# Mutations in a helical minibinder against a cyanobacterial GAF domain

A lone tyrosine on a loop marks one edge of an otherwise largely helical site on the target, a GAF domain-containing protein from Cyanophyceae. The binder is a 66-residue minibinder with two helices. All structures and binding effects described here are computed, and none is measured.

Target sequence: MNPKMIDEQEQPSQERLSASPFQGNRDERMLLIAAQSAIQLQTTLLKNSISYAQSVSGSLILKTTLKNSLENVIKLTNADEGSIFLIDENWVVMESILARGPMARDLKDSVISKVLDDGLAGWALRHRQIGIIHDAIADDRWVQLPDQPYKARSALAVPLMYGIDAIGIITLTHSQPNHFDEAIAMTMQYSMESITAIILNAQIHAEYRPLGVT

Starting binder: MSEIEKILYELIERLKDVIEDLEEYYERFKNSKIGKRYKKFIKFQLKKLRRQLRFLRRLLRKVRRR

Backbone model:
């Protein structure tokens, strides 16, 4: 005879965790703090993009915006290294920025193609969703490069989506496994549209480089 | 002031600053070729930011009455 026994830990907690993001004090506080992180990132990037729009150099505006966006995302997620690739409609890379890696500025087009064809970044673009690798050793979507002085153990790929179109991809890596959790992914999910819009704005501004603006 | 109240106050002030800066940016460029291209983008960002601001103000009032 089983007294209605449902282990308190197992049944009530499981149903609450799957039902609503705002059911407990801890869940509510964590969601608010994640929203704080996303809003702070969004507003920092937006203020910086306004400041950059007054520059007289079109190509510098785009590259500065990309670098600033990437550095703030790395800082927010506590990643070790990161990259942004901007792509056209055929997935040809139009711009690339790499940050904080020892070999960040030496990546070749062949490495970029391999990552887009076979790696986590390509996976995220095809599926139009954030990709998480908890351990690169155990995940087929991670392209391991020979002779790298840095070995990533975890990764996060954030597609830059505006409407239905992807304009690029942010890839973040860390030397520890399991660095990128769902809280980090949720922060990036909330931020993705704003980051994409800011980068699009800089790209358009760079194309028309300060027409009558001093 | 509680930790949640401090977070909400900071976010509200940050959003107000960004909205003001974006409005000034739009007014400066709205008649240029660049401003015409960006018009929908800037208006969408302002609408989004104002919606976020209204939501945070409601939350702050709720937290303060508790």
């Amino acid at each position: 005879m089983n007294p209605k026994m449902i282990d308190e830990q197992e049944q009530p907690s499981q149903e609450r965790l799957s039902a609503s993001p705002f059911q407990g004090n801890r869940d509510e506080r964590m969601l608010l703090i994640a929203a704080q992180s996303a809003i702070q990132l969004q507003t920092t990037l937006l203020k910086n993009s306004i400041s950059y729009a007054q520059s007289v150099s079109g190509s510098l505006i785009l590259k500065t915006t990309l670098k600033n966006s990437l550095e703030n995302v790395i800082k927010l997620t506590n990643a070790d290294e990161g990259s942004i690739f901007l792509i056209d409609e055929n997935w040809v890379v139009m711009e690339s920025i790499l940050a904080r890696g020892p070999m960040a500025r030496d990546l070749k087009d062949s490495v970029i193609s391999k990552v887009l064809d076979d790696g986590l970044a390509g996976w995220a673009l095809r599926h139009r969703q954030i990709g998480i690798i908890h351990d690169a050793i155990a995940d087929d979507r991670w392209v391991q490069l020979p002779d790298q002085p840095y070995k990533a153990r975890s990764a996060l790929a954030v597609p830059l989506m505006y409407g239905i179109d992807a304009i690029g991809i942010i890839t973040l890596t860390h030397s520890q496994p399991n660095h990128f959790d769902e809280a980090i992914a949720m922060t990036m999910q909330y931020s993705m549209e704003s980051i994409t819009a800011i980068i699009l704005n800089a790209q358009i501004h760079a194309e028309y480089r300060p027409l009558g603006v001093t | 002031m509680s930790e949640i109240e401090k977070i909400l106050y900071e976010l509200i002030e940050r959003l107000k600053d960004v909205i003001e800066d974006l409005e000034e940016y739009y007014e400066r460029f709205k008649n240029s070729k660049i401003g015409k291209r960006y018009k929908k983008f800037i208006k969408f960002q302002l609408k989004k930011l104002r919606r976020q601001l209204r939501f945070l103000r409601r939350l702050l009032r709720k937290v303060r009455r508790r």

In the starting model, binder helix 1 runs along target L32, Q36, I39, T43 and I50. Helix 2 meets target L46 and the stretch from A197 to that tyrosine, Y208. Each round mutates the reference, the best binder so far, which is initially the starting design.

## 1. I4→M/L11→F

Against the target, the I4→M/L11→F form is predicted to perform worse than the reference. In helix 1 of the reference, I4 rests on target L32, and L11 on target Q36 and I39. The variant cannot be placed reliably. A rigid phenyl ring may fit poorly at position 11, although the methionine could also be responsible.

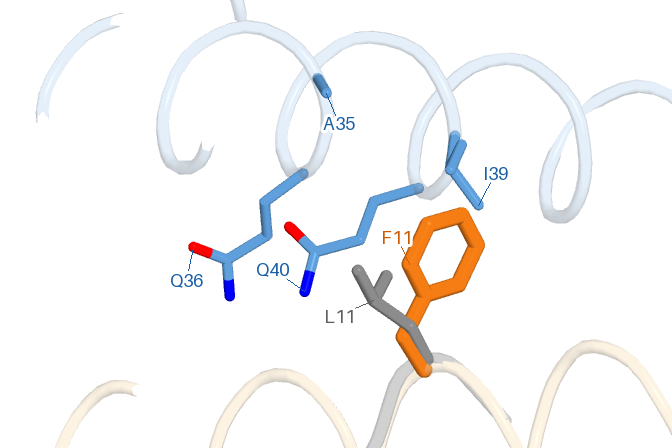
L11→F laid onto the earlier pose near target Q36 and I39, with the old side chain gray, the new one orange and target residues blue. Here and below, any dashes link polar atoms that lie close in one sampled model; only those that persist from model to model count as bonds in the text.

## 2. L8→M/L49→D

The L8→M/L49→D variant is modelled as a worse binder than the reference. L8 in helix 1 only grazes target L32, while L49 in helix 2 lies against target L46. No dependable pose emerges. Aspartate would bring a charge beside a hydrophobic residue, a plausible penalty.

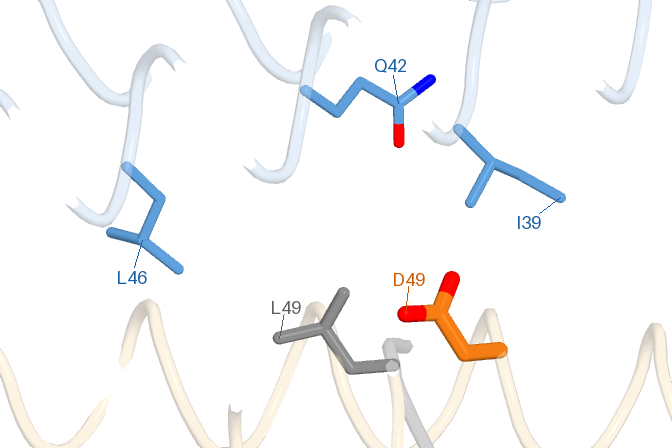
L49→D beside target I39, Q42 and L46.

## 3. L11→K/R14→E/L22→M

The L11→K/R14→E/L22→M variant is expected to associate less readily than the reference. All three positions belong to the helix 1 interface: L11 meets target Q36 and I39, R14 hydrogen-bonds to target T43 and T44, and L22 meets target I50. The new pose is uncertain. Lysine puts a charge on a nonpolar contact, and glutamate lacks arginine's reach and hydrogen-bond donors, so either could hurt.

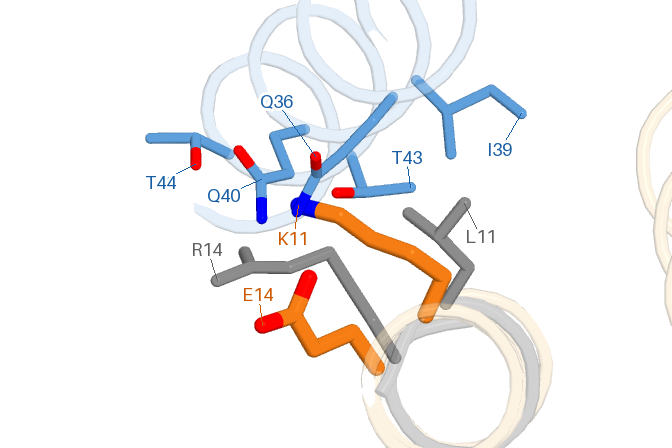
R14→E and L11→K laid onto the earlier pose near target Q36, I39, Q40, T43 and T44.

## 4. L8→F/V18→Y/F44→Y

The L8→F/V18→Y/F44→Y form performs worse than the reference in the prediction. Binder L8 and F44 make only marginal contacts, with target L32 and Y162 respectively, whereas V18 sits against target T43 and K47. With no reliable pose to inspect, crowding by tyrosine in the middle of helix 1 is only a possible cause.

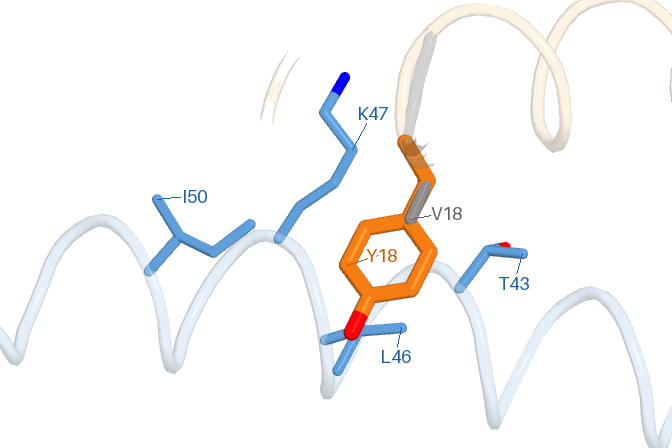
V18→Y laid onto the earlier pose near target T43, L46, K47 and I50.

## 5. L15→Y/D21→L

The L15→Y/D21→L variant looks like neither a better nor a worse binder in the model, and the reference is retained. In helix 1, Y15 keeps leucine's contact with target I39, and L21 leans on target K47, which aspartate hardly reached. The binder shifts: its I7 and L8 gain packing on target L32, while its R14 loses packing on target Q40 and T43. Gains and losses may cancel.

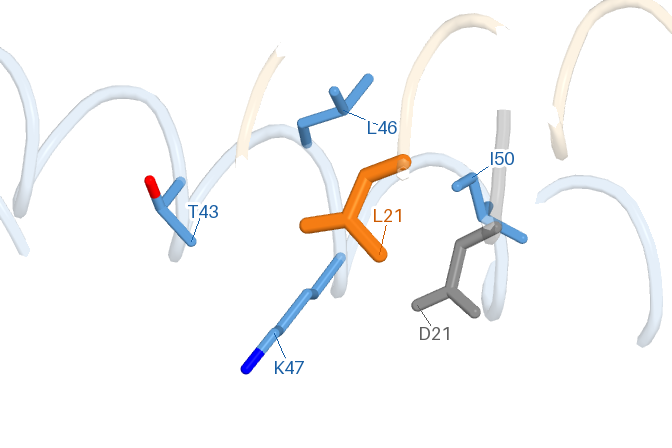
D21→L beside target T43, L46, K47 and I50.

## 6. I4→E/L11→I

The I4→E/L11→I variant is predicted to associate more readily and becomes the reference. Both positions keep their partners, with E4 on target L32 and I11 on target Q36 and I39. The pose shifts, bringing binder I7 onto target L32 and binder L22 onto target L46, while binder R14 and L49 lose some packing.

Glutamate's methylene groups can cover a leucine while its charge stays exposed, and β-branched isoleucine may seat the helix differently. Neither mutation is tested alone, so the gain belongs to the pair.

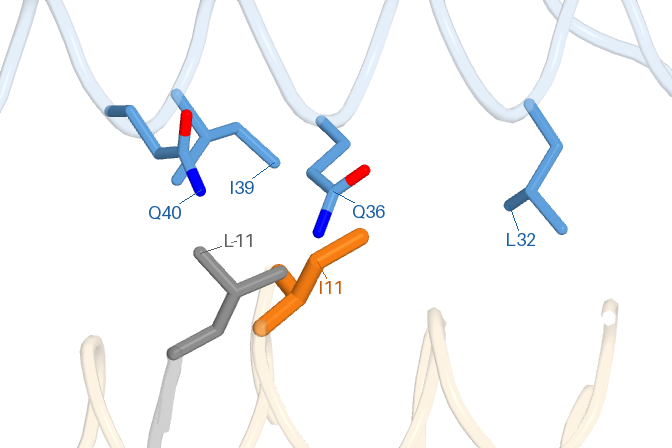
L11→I beside target L32, Q36, I39 and Q40.

## 7. D21→E/Q52→N

Against the target, the D21→E/Q52→N form is computed to perform worse than the reference. Binder D21 now forms a salt bridge with target K47, and Q52 in helix 2 brushes target I39 and Q42. The variant has no well-defined pose. Both mutations preserve chemistry and alter length, which suggests that reach matters at one or both positions.

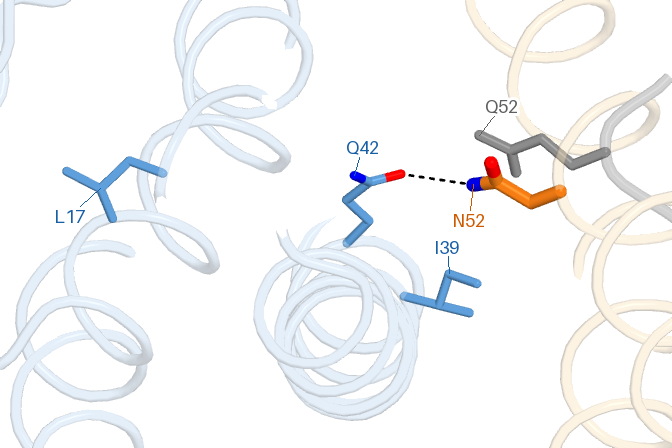
Q52→N beside target L17, I39 and Q42.

## 8. E4→D/F41→Y

The E4→D/F41→Y variant is modelled as a far worse binder than the reference. Binder E4 covers target L32, and F41 in helix 2 nestles among target L46, I198 and N201. The variant's placement is unreliable. Aspartate offers less nonpolar surface, and tyrosine would push a hydroxyl into a largely hydrophobic patch; both could contribute.

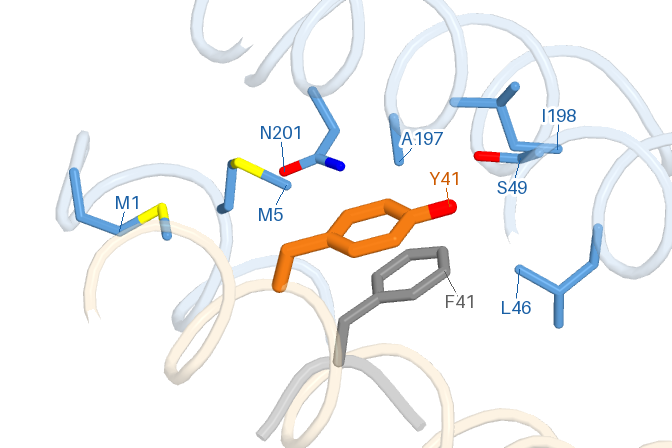
F41→Y beside target L46, S49, A197, I198 and N201.

## 9. R37→I/F41→L

The R37→I/F41→L variant is expected to associate less readily than the reference. In helix 2, R37 lies against target H205, a turn from F41 and its patch around target L46 and I198. Both replacements are smaller, and no trustworthy pose results. Leucine is hydrophobic but may not fill the space the ring occupies.

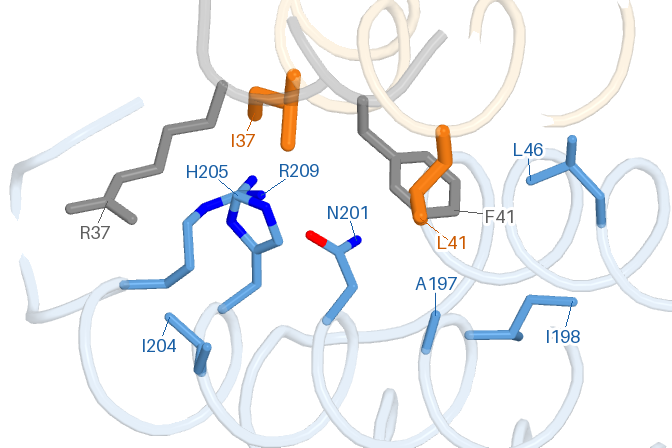
F41→L and R37→I beside target L46, I198, N201 and H205.

## 10. I7→W/Y25→L/F41→N

The I7→W/Y25→L/F41→N form is predicted to perform far worse than the reference. Binder I7 contacts target L32 and Q36, binder Y25 contacts target I50, and binder F41 bridges target L46 and I198. The model cannot settle the variant's position. Small, polar asparagine is an unlikely match for the F41 patch. Every variant that replaces this phenylalanine fares worse, though each carries other mutations.

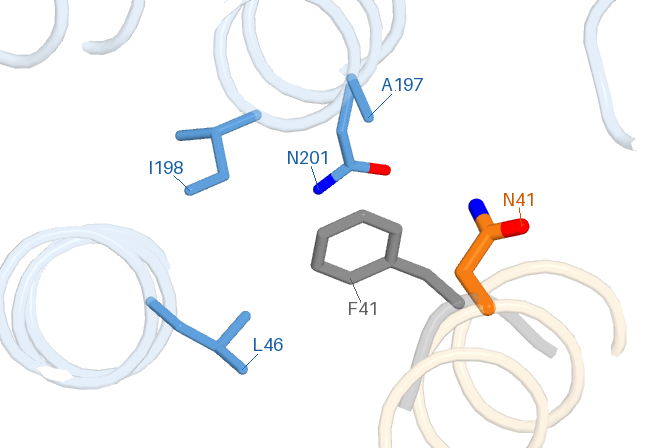
F41→N laid onto the earlier pose near target L46, A197, I198 and N201.

## 11. L22→M/L49→M

In the model, the L22→M/L49→M variant looks like a far worse binder than the reference. Binder L22 spans target L46 and I50, while binder L49 now only skims target Q42, T43 and L46. The pose becomes uncertain. Hydrophobicity is preserved, so shape or methionine's flexibility may be the difficulty; M22 also appears in the weaker variant of round 3.

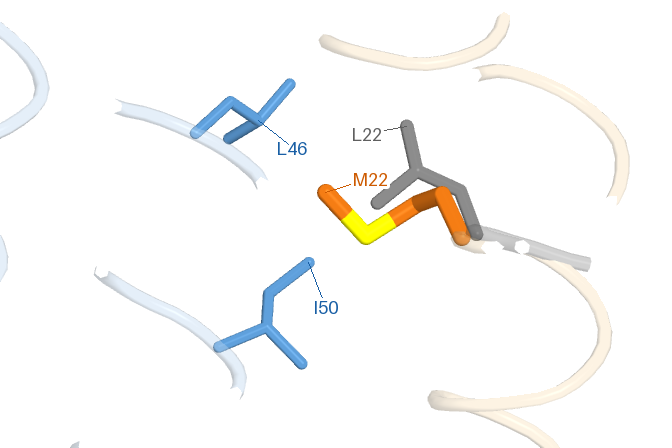
L22→M laid onto the earlier pose near target L46 and I50.

## 12. V18→Y/R58→L

The V18→Y/R58→L variant is computed to associate far less readily than the reference. Binder V18 rests on target T43, and R58 in helix 2 has no consistent partner. No reliable pose is found. Together with round 4, this points toward tyrosine's bulk at position 18, although R58→L could affect the binder itself.

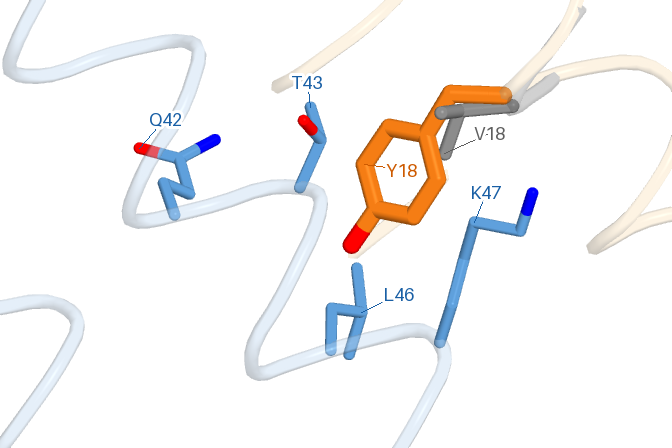
V18→Y laid onto the earlier pose near target Q42, T43, L46 and K47.

## 13. I42→A/F55→Y

Against the target, the I42→A/F55→Y form is expected to perform worse than the reference. In helix 2, I42 meets target I50, whereas F55 makes no persistent contact. The variant's pose is in doubt. Trimming isoleucine to a methyl group would give up hydrophobic packing, the more evident explanation.

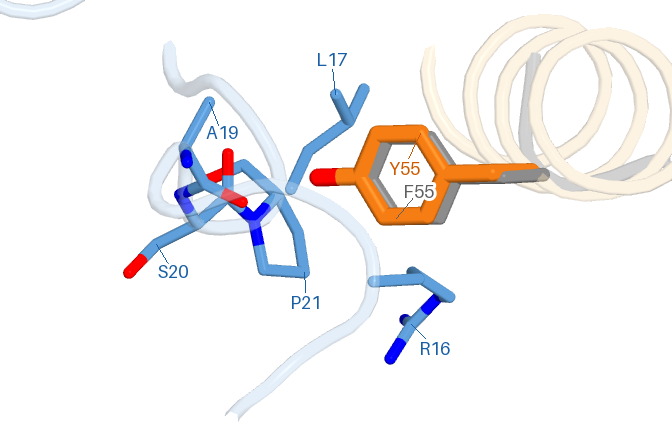
F55→Y laid onto the earlier pose near target R16, L17, A19, S20 and P21.

## 14. E4→F/R14→H/L15→A

The E4→F/R14→H/L15→A variant is modelled as a far worse binder than the reference. The mutations affect E4 on target L32, R14 with its hydrogen bonds to target T43 and T44, and L15 on target I39. The variant cannot be positioned with confidence. Histidine and alanine may fall short of their partners, and phenylalanine removes a negative charge near target R29.

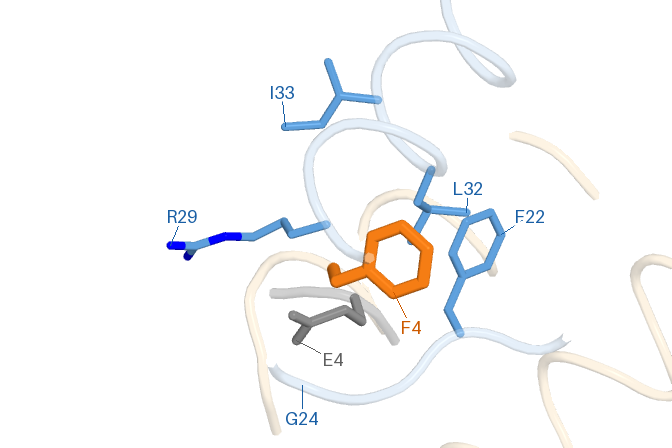
E4→F laid onto the earlier pose near target F22, R29, L32 and I33.

## 15. L56→Y/V63→Y

The L56→Y/V63→Y variant is predicted to associate far more readily and becomes the reference. Late in helix 2, Y56 packs against target I39, which leucine scarcely reached. Y63 lies against target E28 and hydrogen-bonds to it, where valine had no steady partner. Binder E4 also gains a salt bridge with target R29, while binder F29 leaves target Q54.

The tyrosines appear to extend the interface by reaching across open space, with a hydroxyl well suited to a carboxylate. Their individual contributions are unresolved.

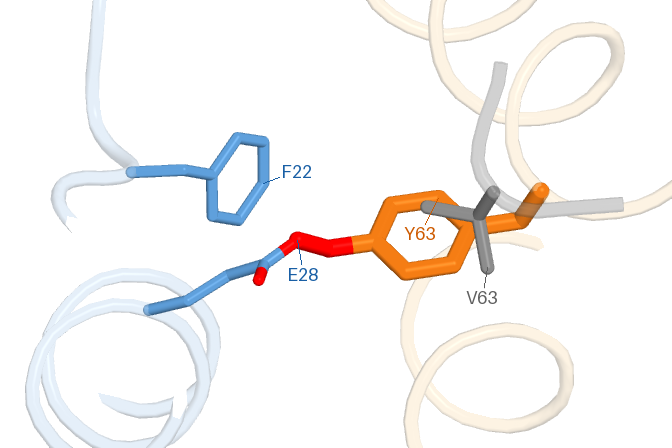
V63→Y beside target F22 and E28.

## 16. V18→L/F44→N/L49→N

The V18→L/F44→N/L49→N form performs better in the prediction and becomes the reference. Binder L18 keeps valine's contact with target T43 but not with K47. Binder N49 trades packing on target L46 for a hydrogen bond to target Q42, which binder Q52 relinquishes. Position 44 has no steady partner before or after. Binder Y25 gains target K47, and binder F29 gains target I50 and A53, while binder L22 loses target I50.

A neutral amide may suit the mixed surroundings of position 49 better than the aspartate or methionine tried earlier, but no single mutation can be credited.

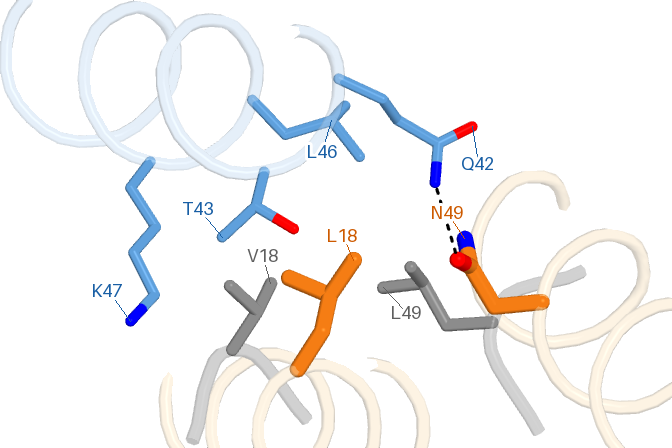
V18→L and L49→N beside target Q42, T43, L46 and K47.

## 17. K33→G/N44→E

The K33→G/N44→E variant is modelled as neither a better nor a worse binder, and the reference is retained. At the start of helix 2, glycine gives up most of lysine's contact with target Y208, and position 44 stays clear of the target. The hydrogen bond to target Q42 passes from binder N49 back to Q52. The Y208 contact therefore seems dispensable for position 33.

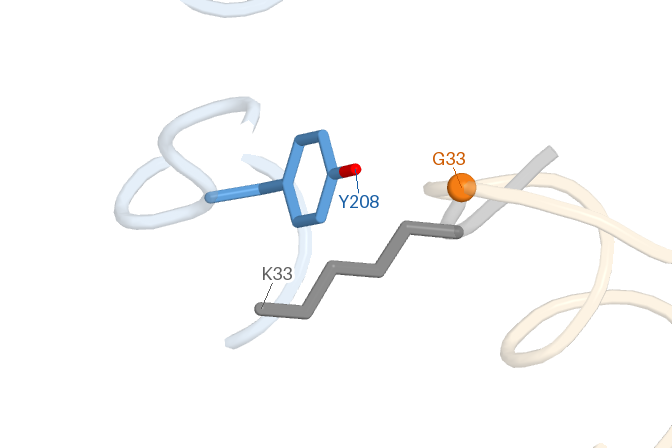
K33→G beside target Y208.

## 18. E3→R/L18→Y

The E3→R/L18→Y variant is expected to associate far less readily than the reference. Binder R3 still touches target R29, but now pairs like charges. Binder Y18 extends beyond target T43 to Q42 and L46, and the pose shifts. Helix 2 gains contacts around target A197 to N201, while binder D21 and Y25 lose target K47 and binder F29 loses target I50. The ring probably displaces the binder, in line with both earlier tyrosine variants at this position, and charge repulsion may add to the cost.

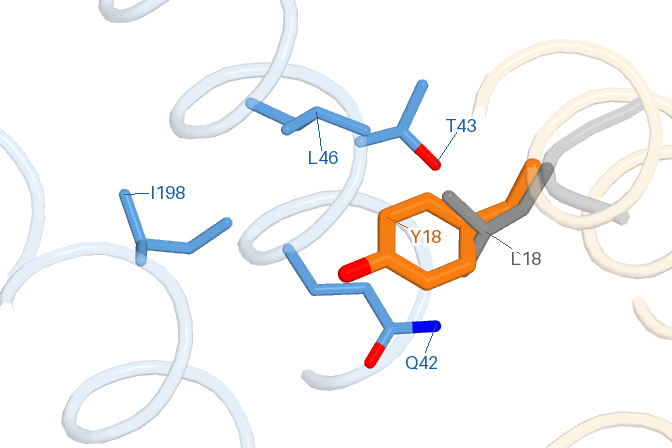
L18→Y with the old binder laid onto the new pose, beside target Q42, T43, L46 and I198.

## The final design and what the target favors

The best design is the round 16 variant, which carries I4→E/L11→I/V18→L/F44→N/L49→N/L56→Y/V63→Y. It has a confidently modelled interface and is predicted to bind far better than the starting design.

Final binder: MSEEEKILYEIIERLKDLIEDLEEYYERFKNSKIGKRYKKFIKNQLKKNRRQLRFYRRLLRKYRRR

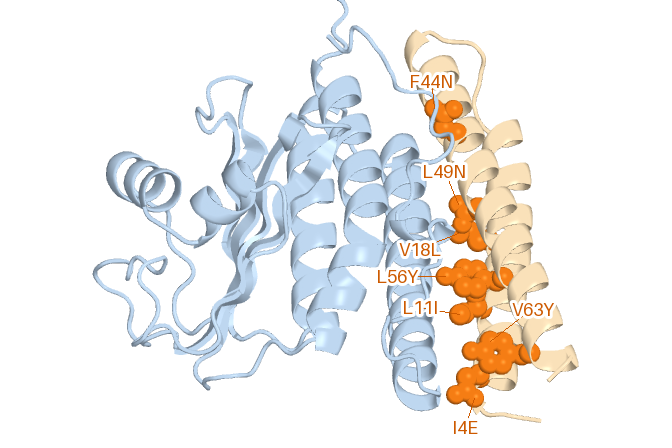
The whole final complex, with the target pale blue, the binder pale orange and side chains that differ from the start as orange spheres.

Because mutations come in groups, these preferences are inferences. The predictions favor medium-sized aliphatic side chains at binder positions 7, 11, 18, 22 and 42, along the target strip from L32 through I39 and T43 to I50. Binder position 15 appears to accept leucine or tyrosine against target I39. Phenylalanine is favored at binder position 41, among target L46, A197, I198 and N201.

Around this core, the predictions favor matched polar groups: binder E4 with target R29, binder R14 near target Q40, binder D21 with target K47, and a binder amide at 49 or 52 with target Q42. The largest predicted gain comes with tyrosines at binder positions 56 and 63, of which Y63 keeps a clear contact in the final model, its hydrogen bond to target E28. Binder positions 33 and 44 appear tolerant.

The predictions argue against tyrosine at binder position 18, a ring or charge at 11, methionine at 22, aspartate at 49, replacement of F41, and a positive charge facing target R29.